Minibinder mutations against Cas2

The target was the CRISPR-associated endoribonuclease Cas2 from a Peptococcaceae bacterium.

Target sequence: MTQLQYRKRIFICDEFIAEERRKYLIVVIYDIIDNRRRAAFAKYLQGFGIRVQKSAFECILPNAKYEKLIRGIPGLIEKEDKVRVYKLTSNADIRAWGTVDLVEEEEVVII

Starting binder: QSAEELMDEIVRRMLRRFFAFAEENGFPPGPDEDDDPDYFDEFVRNLTAFIAFLNDLYRRYLQ

Modelled complex:
Amino acid sequence: MTQLQYRKRIFICDEFIAEERRKYLIVVIYDIIDNRRRAAFAKYLQGFGIRVQKSAFECILPNAKYEKLIRGIPGLIEKEDKVRVYKLTSNADIRAWGTVDLVEEEEVVII
Amino acid sequence: QSAEELMDEIVRRMLRRFFAFAEENGFPPGPDEDDDPDYFDEFVRNLTAFIAFLNDLYRRYLQ
């Protein structure tokens, strides 16, 4: 590799590192049946963000911490529990556990 | 302040109003109301639609 090729490669790598440091607004909502399991889940989320409603948290995370948040969820929930994680980007990213009926014939207007 | 940071602030404010409106209308039930999964499903549908709208704002204005 020439010295110019190394410098171009480093510059591209720095751009990817800067993109990885961007923080995203993350919304977590949940319906966890067991009271003890629900409290443990909320305590887990407090390490990432703040409660904005009884069963909802808001987090501001770079991608690495977002993926860490996601990886920790399966070990804290059971099959009857419902969890959804929304990452606010131009390309929506939704991670979900538990069955939710998303078919609805009525439109809901909020605001 | 960049356009992205301004949009993040706007989106955060709109999301907080969504949660406030939902709570004022008892929607969804809180964690102490474990026996109404239909309300959670309805809340998920409403939130998903609202977040899709918010993400469209990002797409439209931060191209």
């Amino acid at each position: 590799m020439t010295q110019l090729q190394y410098r171009k490669r480093i510059f591209i790598c720095d751009e990817f590192i800067a993109e990885e440091r961007r923080k995203y607004l993350i919304v977590v909502i949940y319906d966890i049946i067991d009271n003890r399991r629900r409290a443990a889940f909320a305590k887990y989320l407090q390490g990432f963000g703040i409660r904005v409603q009884k069963s909802a948290f808001e987090c501001i995370l770079p991608n690495a911490k977002y993926e860490k948040l996601i990886r920790g969820i399966p070990g804290l929930i059971e099959k009857e529990d419902k969890v959804r994680v929304y990452k606010l980007t131009s390309n929506a990213d939704i991670r979900a556990w538990g069955t939710v009926d998303l078919v609805e014939e009525e439109e809901v207007v909020i605001i | 302040q960049s356009a992205e940071e301004l949009m993040d602030e706007i989106v955060r404010r709109m999301l907080r109003r969504f949660f406030a409106f939902a709570e004022e209308n008892g929607f969804p039930p809180g964690p102490d109301e474990d026996d109404d999964p239909d309300y959670f499903d309805e809340f998920v549908r409403n939130l998903t639609a609202f977040i899709a709208f918010l993400n469209d704002l990002y797409r439209r204005y931060l191209q």

All structures and effects on binding described here were computed, not measured.

1. Ile51→Val + Tyr58→Arg. In the binder's second helix, Ile51 lay against target Tyr86 and Leu88, and Tyr58 against target Leu88 and Ser90. The predicted effect was an impairment, so the starting binder remained the working design. Val51 kept both partners, whereas Arg58 lost the ring's packing and sat near target Arg22, where like charges may have repelled.

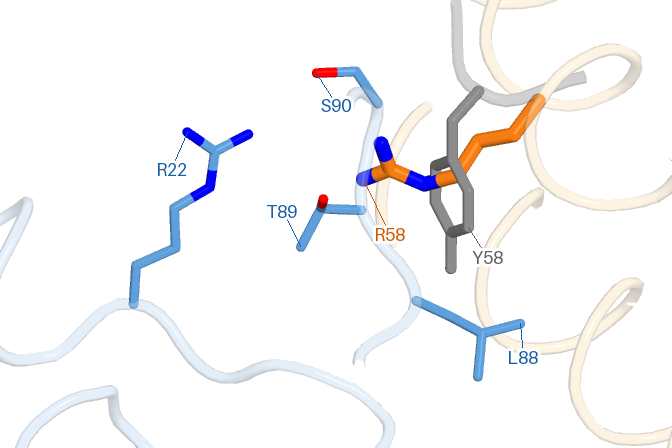
Tyr58→Arg near target Arg22, Leu88 and Ser90, with the old side chain gray, the new one orange and target residues blue. Each close-up shows one of several predicted models, with close polar atoms joined by dashes; some don't hold up in repeat predictions, and the text doesn't count them.

2. Asp32→Gly + Thr48→Asp. Loop residue Asp32 had no lasting target contact; Thr48, in the second helix, touched and hydrogen-bonded to target Tyr86. Predicted recognition was about equal to the working design's, and neither mutation was kept. Asp48 retained the bond and formed a salt bridge with target Arg84, a gain perhaps offset by repulsion from target Asp101.

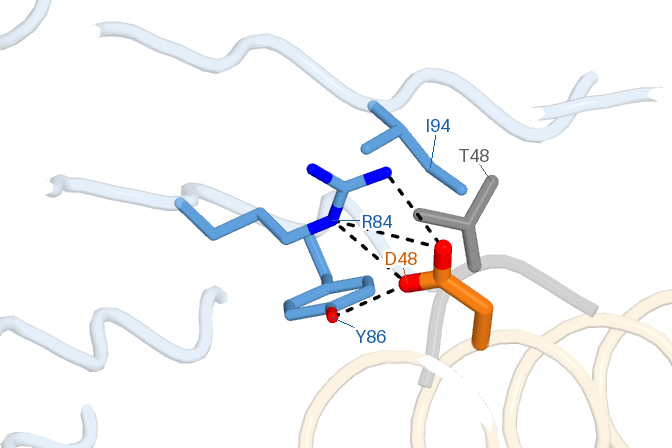
Thr48→Asp with target Arg84, Tyr86 and Ile94.

3. Glu23→Arg + Val44→Ile. Glu23, in the first helix, grazed target Gln53; Val44, in the second, rested on target Arg84 and Val100. According to the prediction, this variant bound worse than the working design. Arg23 hydrogen-bonded to the target's Val52 backbone, and Ile44 additionally reached target Ile29. These added contacts did not explain the decline.

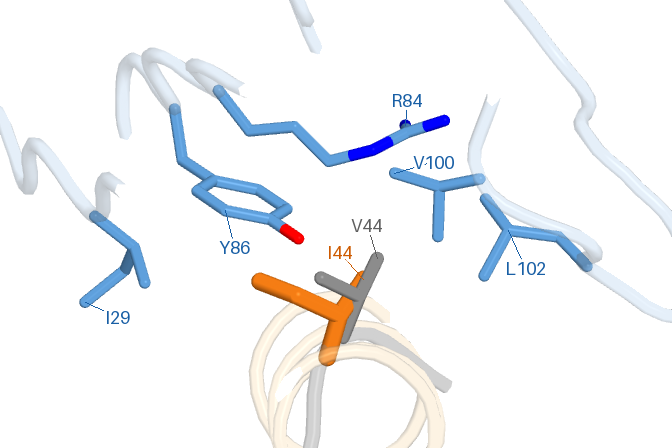
Val44→Ile with target Ile29, Arg84 and Val100.

4. Glu23→Leu + Val44→Tyr. The same residues were replaced, one skirting target Gln53, the other meeting target Arg84 and Val100. The computed consequence for complex formation was a large loss. Leu23 remained peripheral. Tyr44 reached target Ile29, Lys82 and Arg84 and bonded to the Val83 backbone, but binder Phe40 lost target Ile29, suggesting that the bulky ring displaced its neighbor.

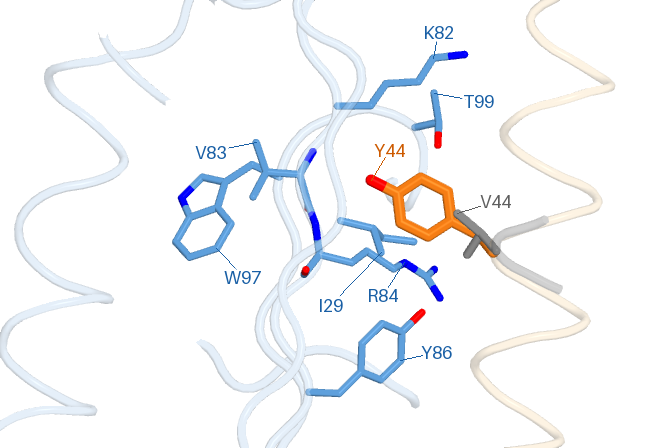
Val44→Tyr with target Ile29, Lys82, Val83 and Arg84.

5. Arg12→Pro + Asn55→Val. Arg12, in the first helix, touched target Leu25 and paired with target Glu58; Asn55, in the second, hydrogen-bonded to the target's Thr89 backbone. Bearing these mutations, the binder was predicted to bind much less strongly. Both polar links disappeared, and proline may also have distorted the helix.

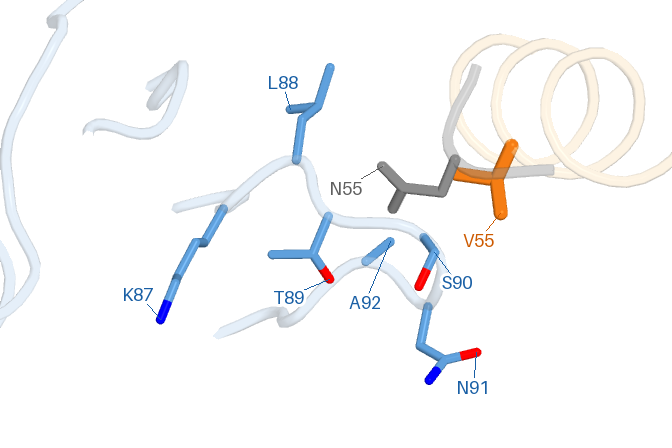
Asn55→Val beside target Thr89, Ser90 and Ala92.

6. Phe19→Leu + Tyr58→Ile. Phe19, in the first helix, covered target Val27, Val52, Gln53 and Ala56, while Tyr58 leaned on target Leu88 and Ser90. Following these mutations, modelled binding was far weaker. No reliable binding position emerged. Smaller aliphatic side chains may have failed to cover the surface beneath one or both rings.

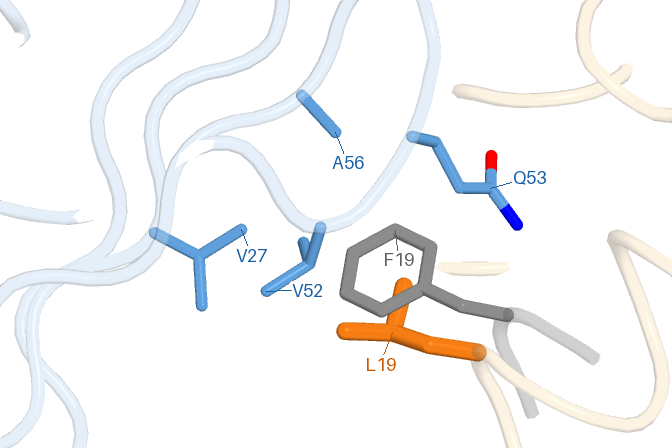
Phe19→Leu with target Val27, Val52, Gln53 and Ala56.

7. Val11→Pro + Asp34→Gln. Val11 brushed target Leu25 and Leu88, and loop residue Asp34 had no regular partner. The prediction was a severe impairment, with the binder's placement left uncertain. Since little direct contact was at stake, the likelier cause was proline, which cannot donate a backbone hydrogen bond, disrupting the first helix.

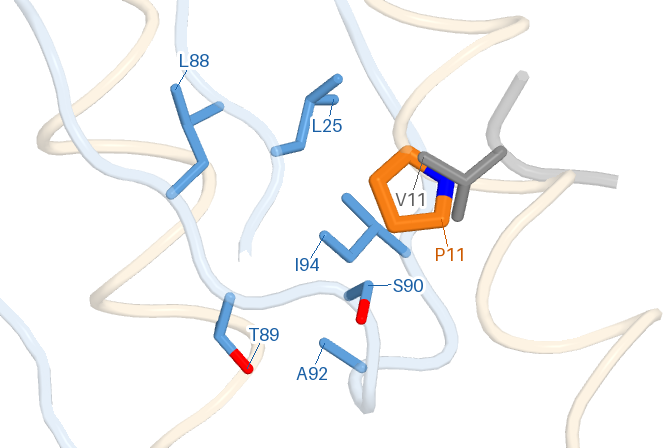
Val11→Pro near target Leu25 and Leu88.

8. Phe40→Met + Asn55→Met. Phe40, early in the second helix, contacted target Ile29, Tyr30, Asp31, Lys82 and Val100; Asn55 held the target's Thr89 backbone. Predicted recognition was much poorer than in the working design, and no dependable complex formed. Flexible methionine offers neither a flat ring nor an amide, so both ends of the helix may have loosened.

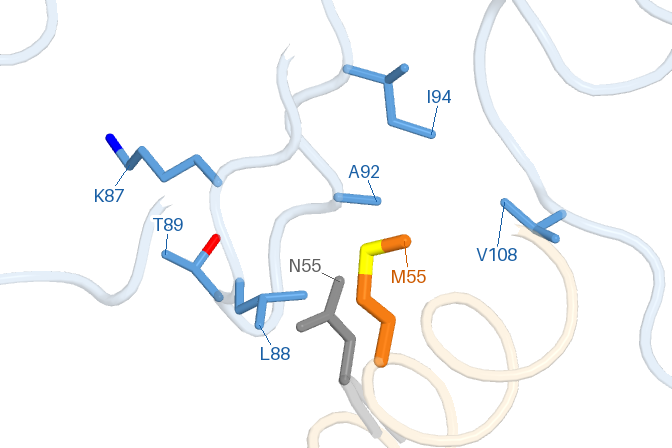
Asn55→Met near target Leu88, Thr89 and Ala92.

9. Glu4→Arg + Phe40→Val. Glu4, near the binder's N-terminus, formed a salt bridge with target Arg22, and Phe40 covered the patch around target Ile29. The variant was predicted to bind far worse. Arg4 set one positive charge against another, Val40 was apparently too short to reach the target, and binder Asp41 lost its salt bridge with target Lys82.

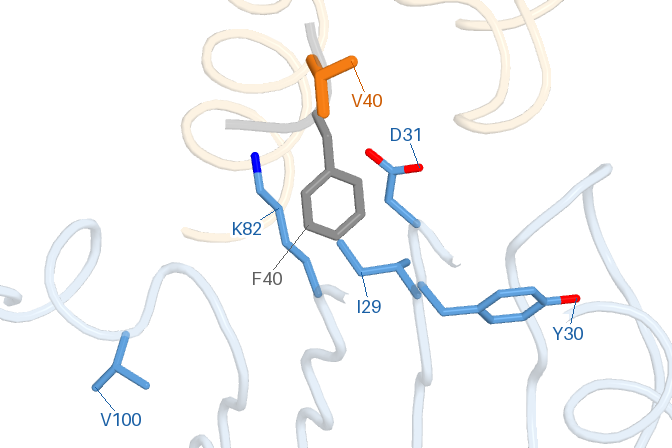
Phe40→Val with target Ile29, Tyr30, Asp31 and Lys82.

10. Asp8→Asn + Ile51→Val. Asp8, in the first helix, had no persistent partner; Ile51 sat on target Tyr86 and Leu88. The computed result was a gain, and this variant became the working design. Asn8 hydrogen-bonded to the target's Lys23 backbone, Val51 kept its contacts, and binder Val11 settled against target Leu25. The new bond plausibly helped, although neither mutation was tested alone.

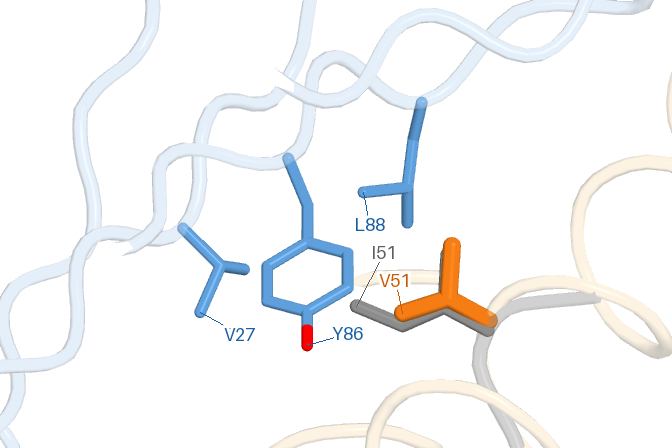
Ile51→Val with target Val27, Tyr86 and Leu88.

11. Asn55→Val + Tyr58→Arg. In the new working design, Asn55 bonded to the target's Thr89 backbone and Tyr58 lay on target Leu88. With these mutations, the binder was expected to bind much less strongly. Val55 touched target Ser90 and Ala92 but could not hydrogen-bond, and Arg58 found no stable partner. Binder Asn8 also lost its bond, suggesting that the loosening spread to the first helix.

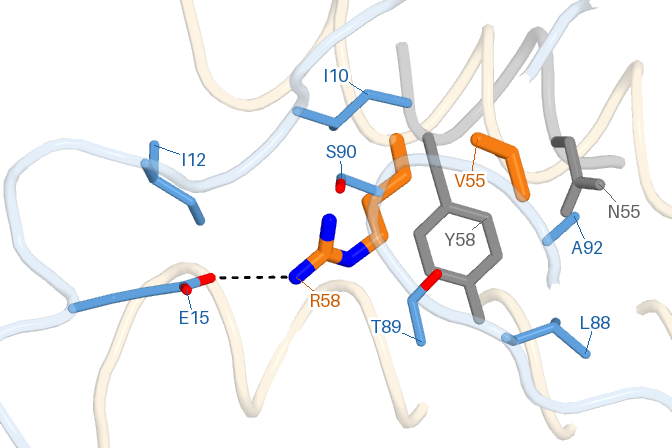
Asn55→Val + Tyr58→Arg near target Leu88, Thr89, Ser90 and Ala92.

12. Arg16→Ile + Thr48→Asn. Arg16, in the first helix, touched target Val52 and formed a salt bridge with target Glu58; Thr48 engaged target Tyr86. Afterward, the binder was predicted to bind more weakly. Asn48 preserved the hydrogen bond but not the packing, and Ile16 hardly reached target Glu58. Because position 48 had tolerated aspartate, the lost salt bridge seemed the likelier cause.

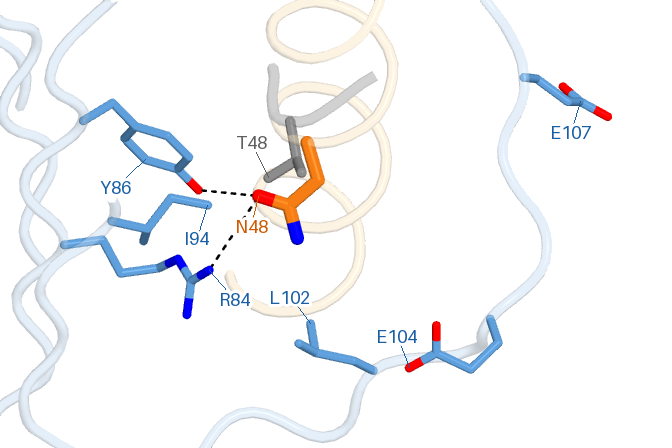
Thr48→Asn with target Arg84 and Tyr86.

13. Ala22→Lys + Arg45→Tyr. Ala22, in the first helix, lightly touched target Gln53, and Arg45, in the second, rested on target Val103. The predicted effect was a large impairment. The binder shifted on the target, and neither new residue held a contact. The modest contacts lost did not account for so large a change.

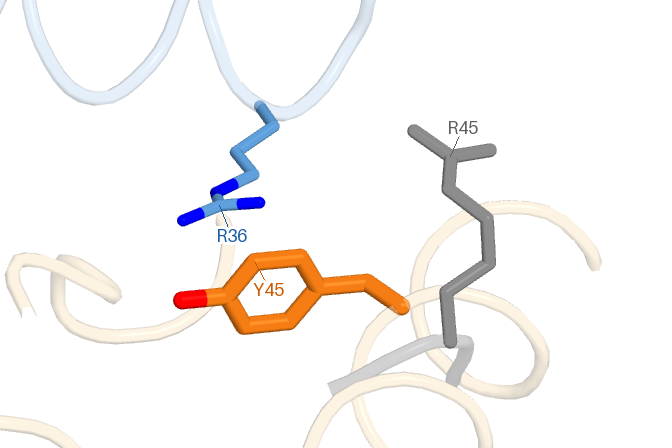
Arg45→Tyr with target Arg36, the old binder overlaid on the new pose.

14. Val44→Met + Arg59→Ala. Val44 met target Arg84 and Val100, while Arg59, late in the second helix, hydrogen-bonded to the target's Ser90 backbone. Modelled recognition was far poorer than in the working design. Ala59 could not make that bond, and Met44 exchanged target Val100 for Ile29. As in steps 3 and 4, a larger residue at 44 may have fitted poorly.

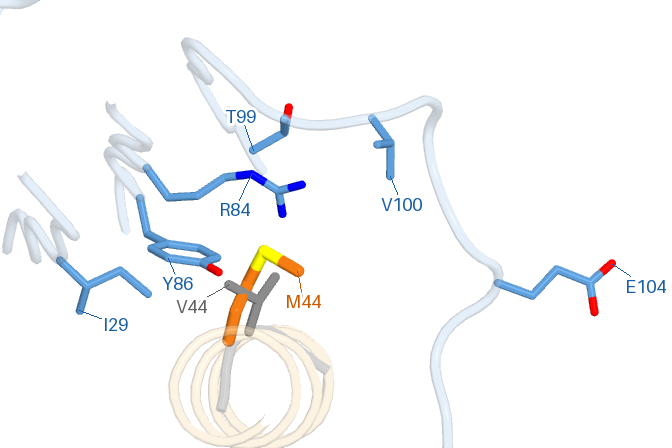
Val44→Met with target Ile29, Arg84 and Val100.

15. Leu15→Arg + Val51→Trp. Leu15, in the first helix, sat on target Leu25 and Val27, and Val51 on target Tyr86 and Leu88. According to the prediction, binding was far worse, with no trustworthy placement of the binder. A charge against nonpolar strand residues, a bulky ring in a space suited to valine or isoleucine, or both could have been responsible.

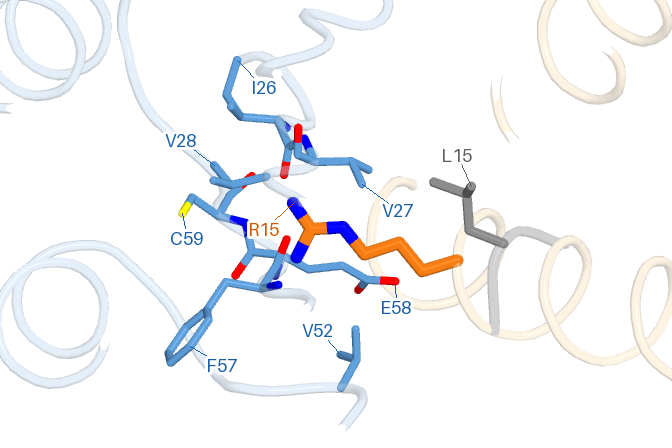
Leu15→Arg near target Val27, Val52 and Glu58, the variant overlaid on the earlier design's pose.

16. Leu6→Ile + Asn55→Asp. Leu6, in the first helix, made no consistent target contact; Asn55 bonded to the target's Thr89 backbone. The computed consequence was a large loss. Ile6 also stayed clear of the target, while Asp55 bonded to the target's Ala92 backbone instead. Aspartate has asparagine's shape but lacks its hydrogen-bond donor, which probably mattered here.

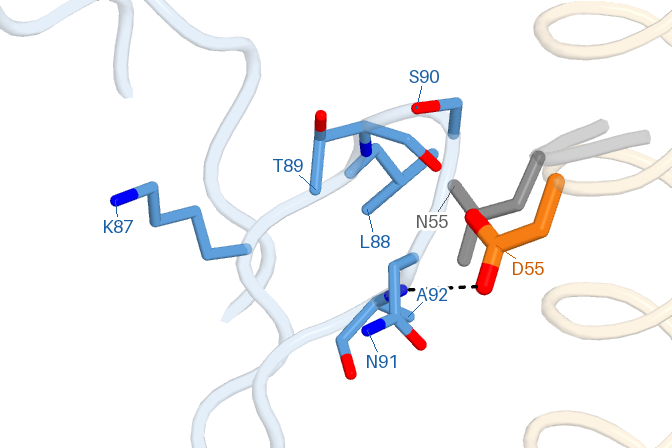
Asn55→Asp with target Thr89, Ser90 and Ala92.

17. Asn55→Ser + Tyr58→Arg. Asn55 and Tyr58 gripped the target loop at Thr89 and Leu88, respectively. Carrying these mutations, the binder was predicted to bind much less strongly. Both new residues only skimmed the target, and binder Asn8 and Val11 lost their contacts. Serine can donate a hydrogen bond but was probably too short to replace the amide.

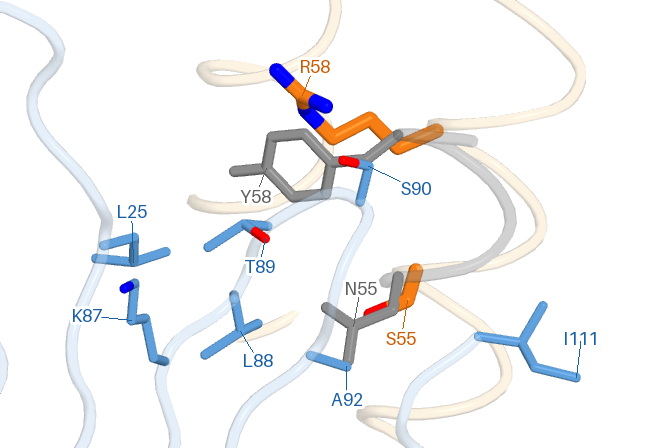
Asn55→Ser + Tyr58→Arg near target Leu88, Thr89 and Ser90.

18. Glu4→Gln + Phe43→Leu. Glu4 now lay against target Arg22 without a salt bridge, and Phe43, in the second helix, touched target Ile29. Following these mutations, predicted binding was stronger, and the variant became the working design. Both new residues kept their predecessors' partners, and binder Arg12 regained its salt bridge with target Glu58. A subtle reseating may have helped, but the contacts did not single out either mutation.

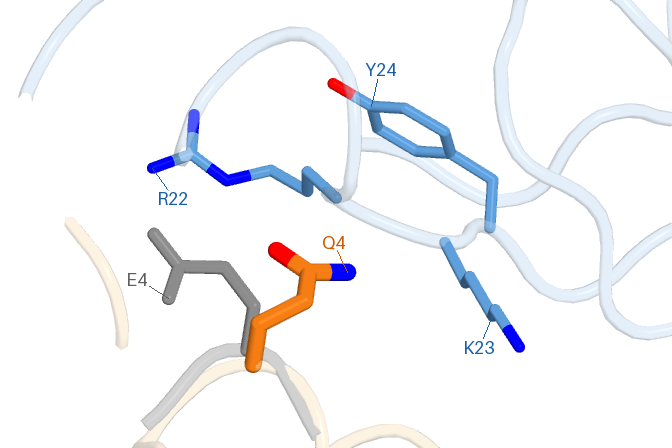
Glu4→Gln with target Arg22, Lys23 and Tyr24.

The best design came from step 18 and carried Glu4→Gln + Asp8→Asn + Phe43→Leu + Ile51→Val. It was predicted to bind far better than the starting binder, with a confidently modelled interface.

Final binder: QSAQELMNEIVRRMLRRFFAFAEENGFPPGPDEDDDPDYFDELVRNLTAFVAFLNDLYRRYLQ

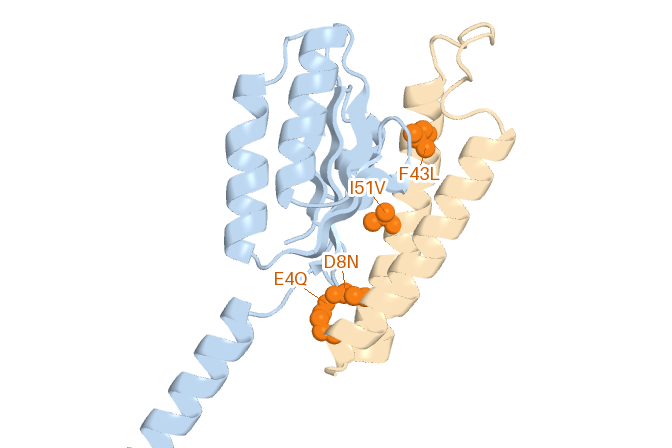
The final complex, with the target pale blue, the binder pale orange and side chains differing from the start as orange spheres.

Because mutations came in pairs, preferences at single positions remained inferences. The predictions favored a nonpolar core against the target's strands: binder Leu15 on Leu25 and Val27, Leu43 and Leu47 on Ile29, and compact valines at 44 and 51 on Arg84 and Tyr86/Leu88, respectively. They favored aromatic rings at binder positions 19, 40 and 58, covering the target around Val52, Ile29 and Leu88.

Around that core, the favored polar contacts were binder Arg12 and Arg16 to target Glu58, binder Asp41 to target Lys82, and a small hydrogen-bonding residue at 48 facing target Tyr86. Neutral amides suited the target loops: Gln4 beside Arg22, Asn8 at the Lys23 backbone and especially Asn55 at the Thr89 backbone, where every replacement accompanied a large predicted loss. The predictions argued against proline in the first helix, positive charge near target Arg22, charge at binder position 15, extra bulk at 44 or 51, and removal of the three rings.